# A nanobody against a lysozyme inhibitor LprI-like N-terminal domain-containing protein

Target sequence: MESHKNTLRGILTVIIIALSSYGTFAQSQTAANIQAGSSYEKADRELNLVYKQILIDYAKQPLFIKKFKIAQRLWVQLRNAELGAKFPETGSYGSAQPMCKSGYLEQLTRERTKFLRVWLTGIQEGDVCSGSVKTK

Starting nanobody, numbered sequentially like the target: QVQLQESGGGLVQAGGSLRLSCAASGTIIIFNKMGWYRQAPGKEREFVATIRFGGGTNYADSVKGRFTISRDNAKNTVYLQMNSLKPEDTAVYYCAVLQYGLPDDVYWGQGTQVTVSS

Folding the sequences together gives this model.
């Protein structure tokens, strides 16, 4: 009776370990693609917040606002072209393609956000090249 | 310039199925969030489903389990498979495309009528 108890505990432990391992295997390239798309969307939301805040902060400078909106539209076109150059072949990059494209777009988006954030934080007073950027 | 071509609407009996398609064209809109909205007579346009470029989806509670959104990224096309249709699903269905990086730019299709008879 003691031996059968120990055998049952051993079997239950193996079953639990196997179930935990099976749950780990349920994560797939599909899940990775979805997570990468979600991460990219988070970076896009941050860019949009910075962009909109610049429009608010500089609303009394209509010439800047006009040119700034043009710059952002052109940046979107450039971003798409750079993605196309990175992944030029249609259908050639396998099941990970959505993850890889989303990751590259996220990187480009974070770089743009960093670039635009200068208009919110400002430039040191006395910089003769500050242009439209506010001084701090 | 963005163009959206919707198709697949029609008349169907309750419990039936329809599949909507929307093809988006224009270079600036690739790698977008795409979705479906609907508007019944006398009601405001309401959210149905969205799909991100990577395949993540979101659904209105009223259609969960009955509707499935999917996309073909190579064709820039979004689909809405509508099963177990109810008379309450009767509406004009609109395709929507959101351009990442341009938060004010939402592109709408002309709409396709779905009518579910009891």
């Amino acid at each position: 009776m003691e031996s059968h108890k120990n055998t049952l505990r051993g079997i239950l432990t193996v079953i639990i370990i196997a179930l935990s391992s099976y749950g780990t295997f349920a994560q797939s390239q599909t899940a990775a693609n979805i997570q990468a798309g979600s991460s990219y969307e988070k970076a896009d939301r941050e860019l949009n917040l910075v962009y909109k805040q610049i429009l608010i902060d500089y609303a009394k400078q209509p010439l800047f606002i006009k040119k700034f909106k043009i710059a952002q539209r052109l940046w979107v076109q450039l971003r798409n072209a750079e993605l196309g150059a990175k992944f030029p072949e249609t259908g050639s990059y396998g099941s990970a393609q959505p993850m890889c494209k989303s990751g590259y777009l996220e990187q480009l988006t974070r770089e743009r956000t960093k670039f635009l954030r200068v208009w919110l934080t400002g430039i040191q007073e006395g910089d003769v090249c500050s242009g439209s950027v506010k001084t701090k | 310039q963005v163009q959206l071509q919707e198709s697949g609407g029609g008349l169907v009996q309750a419990g039936g199925s329809l599949r909507l398609s929307c093809a988006a064209s224009g270079t600036i809109i690739i790698f977008n969030k795409m979705g479906w909205y609907r508007q019944a007579p006398g009601k405001e346009r309401e959210f149905v489903a969205t799909i991100r470029f990577g395949g993540g989806t979101n659904y209105a509670d009223s259609v969960k389990g009955r509707f499935t959104i999917s996309r073909d990224n190579a064709k820039n096309t979004v689909y809405l498979q509508m099963n177990s249709l109810k008379p309450e699903d009767t509406a004009v269905y609109y395709c929507a495309v959101l351009q990442y990086g341009l938060p004010d730019d939402v592109y709408w299709g002309q709409g396709t009528q779905v009518t579910v008879s009891s």

All structures here were predicted, and the binding outcomes were computed from them rather than measured.

## The loops along the target's helices

The first candidate, Ile28Asn in CDR1 with Gln99Pro in CDR3, was predicted to bind much more tightly and became the baseline. The binder's Ile28 had grazed target Val76 and Asn80, and its Gln99 had rested against Val76, whereas neither replacement made a lasting contact. Binder Phe53 shifted from target Pro98 toward Tyr40 and Leu105. Proline may have stiffened CDR3 in a useful shape, but the contacts did not explain the gain.

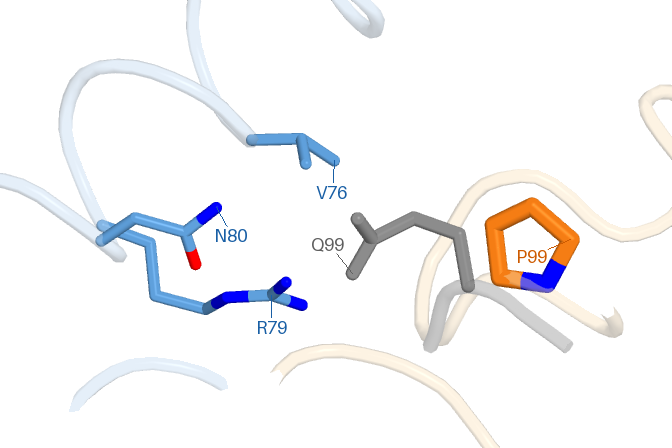
Gln99Pro near target Val76, Arg79 and Asn80, with the old side chain gray, the new one orange and target residues blue. Dashes in these pictures mark polar contacts in a single prediction; some don't hold up in repeat predictions, and the text doesn't count them.

Combining Phe31Leu in CDR1, Gly56Val in CDR2 and Leu102Glu in CDR3 was computed to be highly unfavorable, and no reliable complex emerged. In the baseline, Phe31 lay against target Asn80 and Leu83, Gly56 brushed Ile34, and Leu102 covered Gln72, Arg73 and Val76. Putting a charge against the nonpolar Val76 was one plausible cost.

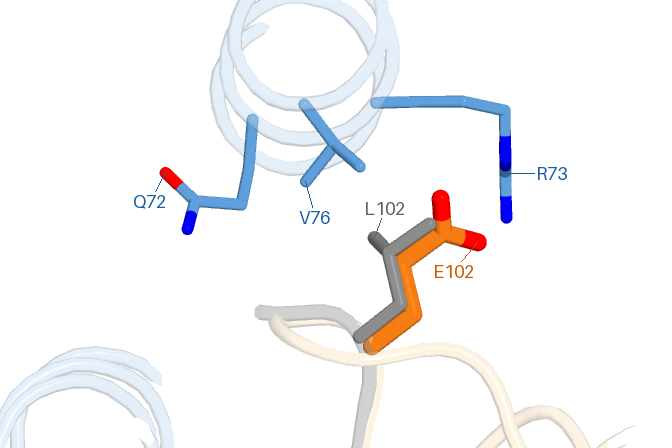
Leu102Glu beside target Gln72, Arg73 and Val76.

Gly56Leu with Asp104Tyr, in CDR3, was predicted to be harmless but no improvement, so the baseline stood. Leu56 settled against target Ile34, and Tyr104 against Lys52 and Leu55, all scarcely reached before. Extra contact at these edges apparently added little.

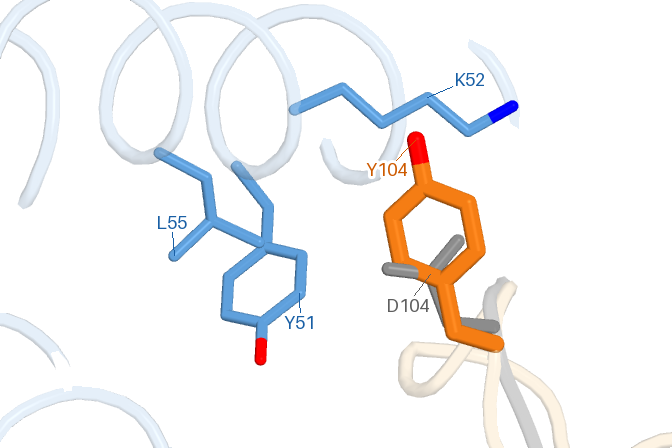
Asp104Tyr beside target Tyr51, Lys52 and Leu55.

Phe31Leu with Arg52Ala, in CDR2, was superior by the score, and both substitutions were carried forward. Leu31 kept target Asn80 but lost Leu83. Arg52 had leaned on target Glu41, which alanine hardly reached, and binder Tyr100 now lay against that glutamate. Removing the long arginine may have made room for the tyrosine, although neither substitution was tested alone.

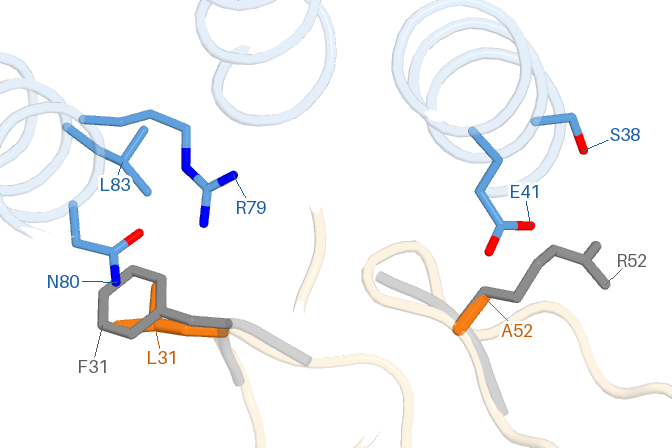
Phe31Leu and Arg52Ala with target Glu41, Asn80 and Leu83.

## The middle of CDR3 and its neighbors

A candidate carrying Phe53Leu in CDR2, Gly101Arg and Leu102Gln was far less likely to bind, by the model, and could not be placed with confidence. Phe53 had nestled among target Tyr40, Lys101, Ser102 and Leu105, while the Gly101 backbone had hydrogen-bonded to Asp44 and Gln72. Arginine may have crowded that close approach, and the other two substitutions reduced nonpolar surface.

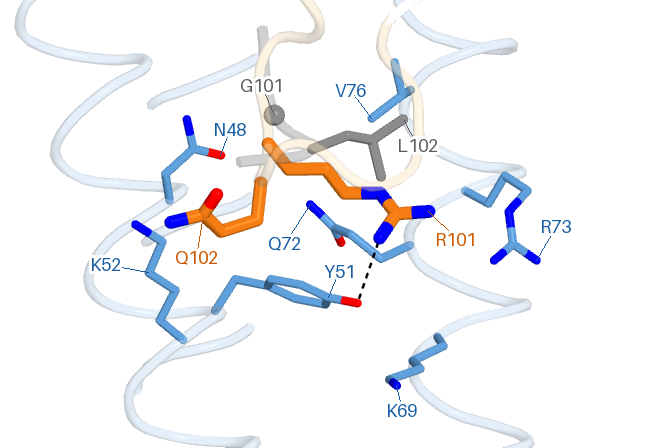
Gly101Arg and Leu102Gln near target Asn48, Tyr51, Gln72, Arg73 and Val76.

Tyr100Arg with Asp104Ile was predicted to be very harmful, again leaving no dependable binding arrangement. Asp104 had been peripheral. Tyr100, by contrast, had rested on target Tyr40, Glu41 and Asp44, hydrogen-bonding to Glu41 and, through its backbone, to Arg79. Despite the nearby acids, a flexible positive side chain was probably a poor stand-in for the phenol ring.

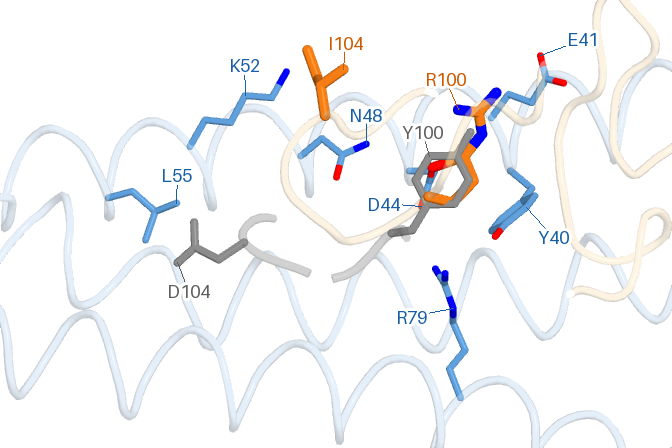
Tyr100Arg and Asp104Ile with target Tyr40, Glu41, Asp44, Lys52, Leu55 and Arg79.

Together, Gly54Ala in CDR2, Pro99Glu and Pro103Glu were computed to be neutral and were not retained. Ala54, like glycine, only skimmed the target, while Glu99 gained a salt bridge to Arg73. Pro103 had sat against target Asn48, Tyr51 and Lys52. Glu103 paired with Lys52 and made a backbone hydrogen bond to Asn48, but left Tyr51 and approached the like-charged Asp44. Gains and penalties may have cancelled.

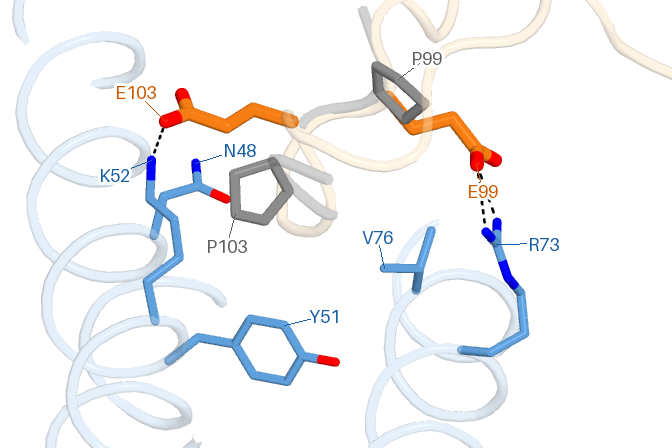
Pro103Glu and Pro99Glu with target Asn48, Tyr51, Lys52, Arg73 and Val76.

With Gly56Pro and Pro103Tyr, the nanobody was predicted to bind much more weakly. Pro56 met target Ile34 and Gly37, and Tyr103 kept proline's three partners while adding a hydrogen bond to Lys52. The contacts therefore did not account for the loss. Strain from proline in CDR2, or from a bulky ring in CDR3, was a possibility.

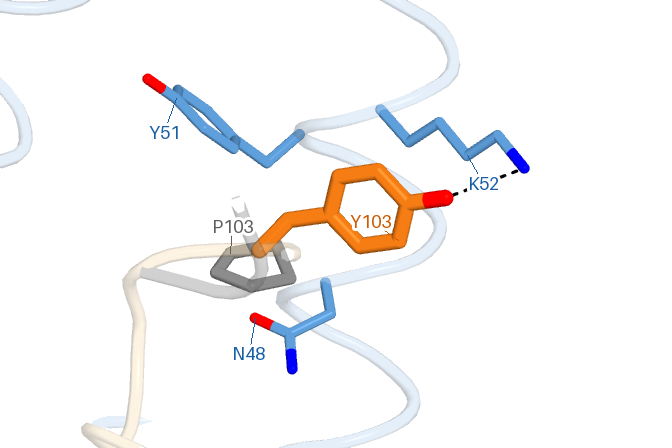
Pro103Tyr against target Asn48, Tyr51 and Lys52.

Tyr100Ala with Asp105Tyr, in CDR3, proved far inferior by the score. Ala100 preserved the backbone bond to target Arg79 but none of the ring's contacts, and the salt bridge from binder Lys33 to target Glu41 also disappeared. Tyr105 lay against target Arg73, where aspartate had formed a salt bridge. The missing ring at position 100 seemed the likelier cause.

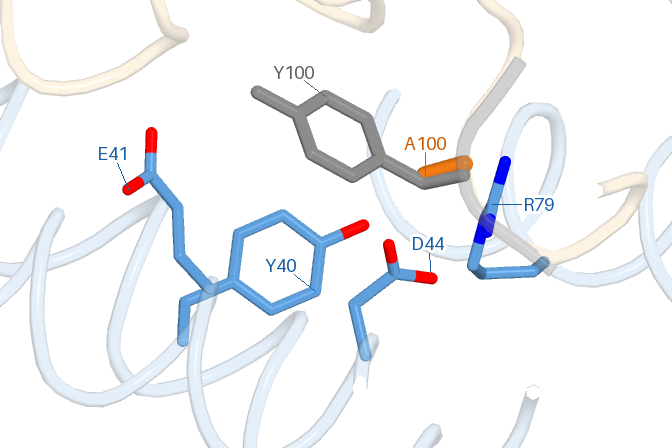
Tyr100Ala with target Tyr40, Glu41, Asp44 and Arg79.

Gly54Arg, Gly101Ala and Pro103Leu were jointly computed to be strongly unfavorable, and the model found no convincing fit. Gly54 had lain near target Asn33, Ile34 and Gly37, Gly101 had bonded to Asp44 and Gln72, and Pro103 had adjoined Tyr51. All three replacements added bulk. Even a methyl group at 101 might have disturbed the backbone bonds, but its effect was not isolated.

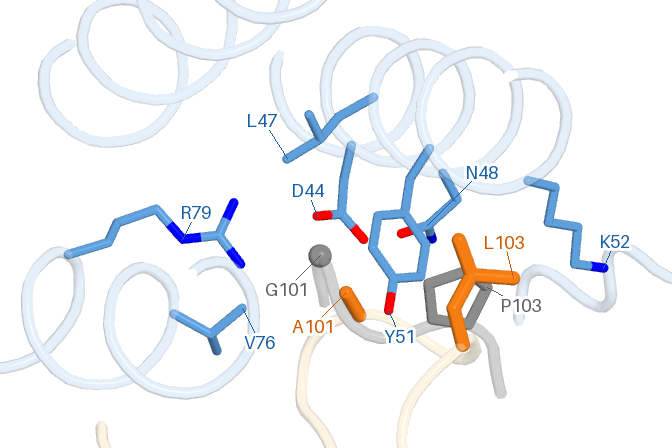
Pro103Leu and Gly101Ala near target Asp44, Asn48, Tyr51 and Lys52.

## CDR1 and the flanking charges

Ile30Glu in CDR1, Leu31Phe and Asp105Tyr were together predicted to be helpful, and this candidate became the baseline. Where Ile30 had had no stable partner, glutamate formed a salt bridge with target Lys101. The restored Phe31 regained Leu83 alongside Asn80. Tyr105 exchanged the salt bridge to target Arg73 for packing and a hydrogen bond, a pairing that suits an aromatic ring and a flat guanidinium group. Its presence here also pointed to Tyr100Ala as the source of the earlier loss.

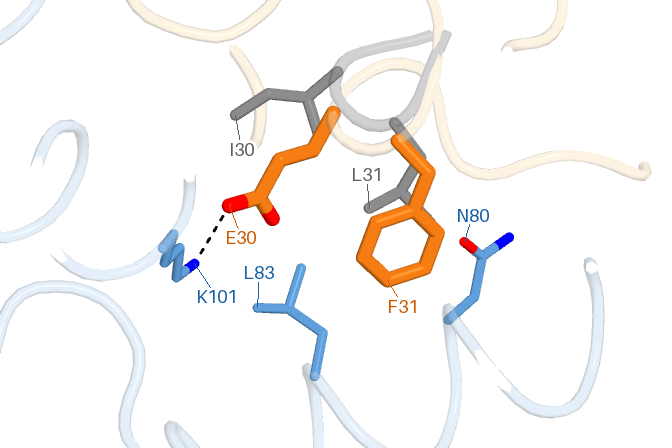
Leu31Phe and Ile30Glu with target Asn80, Leu83 and Lys101.

Glu30Gly, Phe31Leu and Lys33Leu, all in CDR1, left the nanobody much less likely to bind, by the model. The salt bridges from Glu30 to target Lys101 and from Lys33 to target Glu41 vanished, as did the Leu83 contact. Because an earlier baseline had managed with Leu31 and without Glu30, suspicion fell mainly on losing Lys33, though Gly30 was also new.

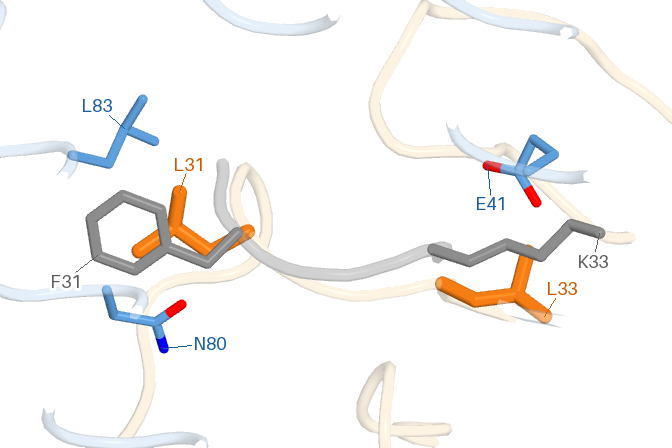
Phe31Leu and Lys33Leu with target Glu41, Asn80 and Leu83.

## The aromatic contacts around target Tyr40

The pair Tyr100Ile and Leu102Ile was predicted to be severely harmful, yielding no trustworthy complex. Isoleucine could supply neither the ring of Tyr100 against target Tyr40 nor its hydrogen bond to Glu41. At 102 it stayed nonpolar, but branching close to the backbone may have fitted poorly over target Gln72, Arg73 and Val76.

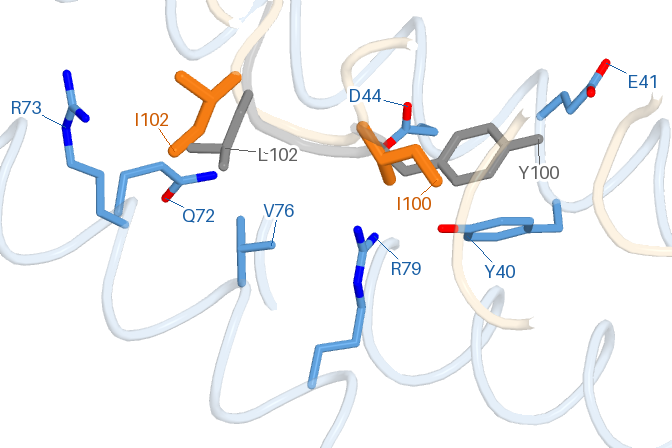
Tyr100Ile and Leu102Ile with target Tyr40, Glu41, Asp44, Gln72, Arg73 and Val76.

Ala52Gln with Tyr100Met was predicted to bind far more weakly. Met100 retained target Tyr40, Asp44 and the backbone bond to Arg79, but lost Glu41. Gln52 reached that glutamate and hydrogen-bonded to it, as alanine could not. Supplying the bond from another loop apparently did not make up for the tyrosine.

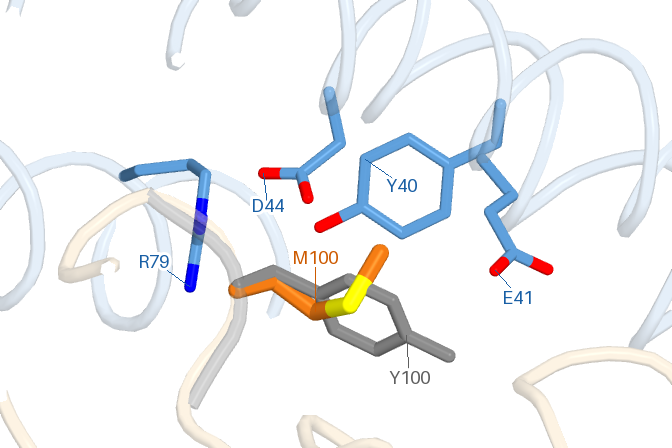
Tyr100Met with target Tyr40, Glu41, Asp44 and Arg79.

Phe53Tyr with Pro103Tyr was inferior by the score, so the baseline remained. Tyr53 kept target Tyr40, Lys101, Ser102 and Leu105 but lost Leu83, perhaps because its hydroxyl suited that nonpolar corner poorly. Tyr103 met the same residues as proline, yet both candidates containing it fell behind, so it may have shared the blame.

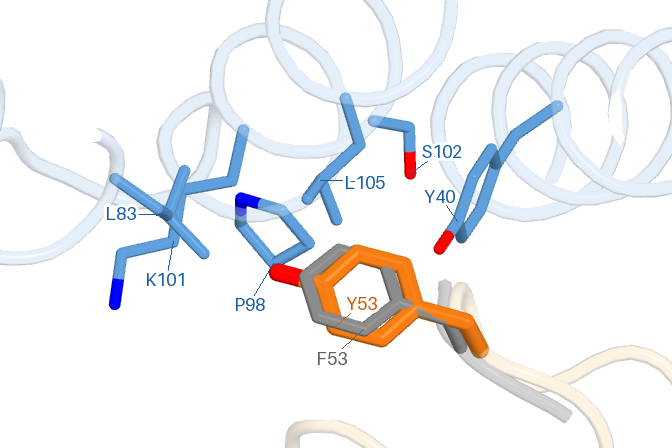
Phe53Tyr among target Tyr40, Leu83, Pro98, Lys101, Ser102 and Leu105.

## The interface as a whole

The best design differed from the start by Ile28Asn, Ile30Glu, Arg52Ala, Gln99Pro and Asp105Tyr. It had a confidently modelled interface and was predicted to bind much more tightly than the starting nanobody.

Its sequence: QVQLQESGGGLVQAGGSLRLSCAASGTNIEFNKMGWYRQAPGKEREFVATIAFGGGTNYADSVKGRFTISRDNAKNTVYLQMNSLKPEDTAVYYCAVLPYGLPDYVYWGQGTQVTVSS

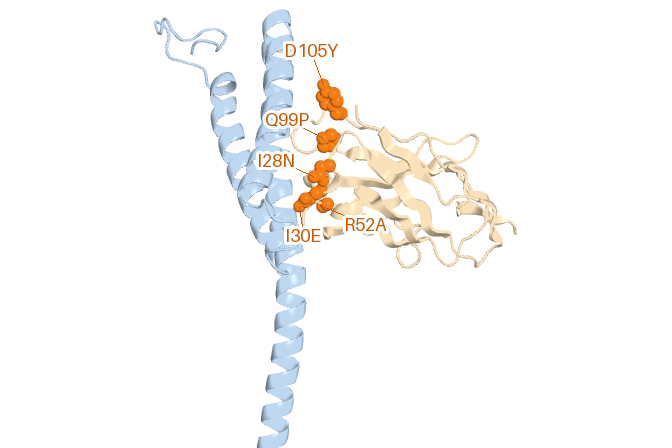
The final complex, with the target pale blue, the binder pale orange and side chains that differ from the start as orange spheres.

The predictions favored a CDR3 core of tyrosine at 100 against target Tyr40, Glu41 and Asp44, glycine at 101 for backbone bonds to Asp44 and Gln72, and leucine at 102 over Val76. Proline at 103 suited target Tyr51, although a candidate with glutamate there held level. Around this core they favored phenylalanines at 31 and 53 by target Leu83, Lys33 opposite Glu41, Glu30 opposite Lys101 and Tyr105 on Arg73, along with a small residue at 52.

Since substitutions always came in groups, these preferences were inferred. The predictions argued most consistently against replacing Tyr100, and also against altering Gly101 or Leu102, removing the charge at 33 or putting tyrosine at 103. Added bulk at the peripheral positions 56 and 104 brought no computed benefit.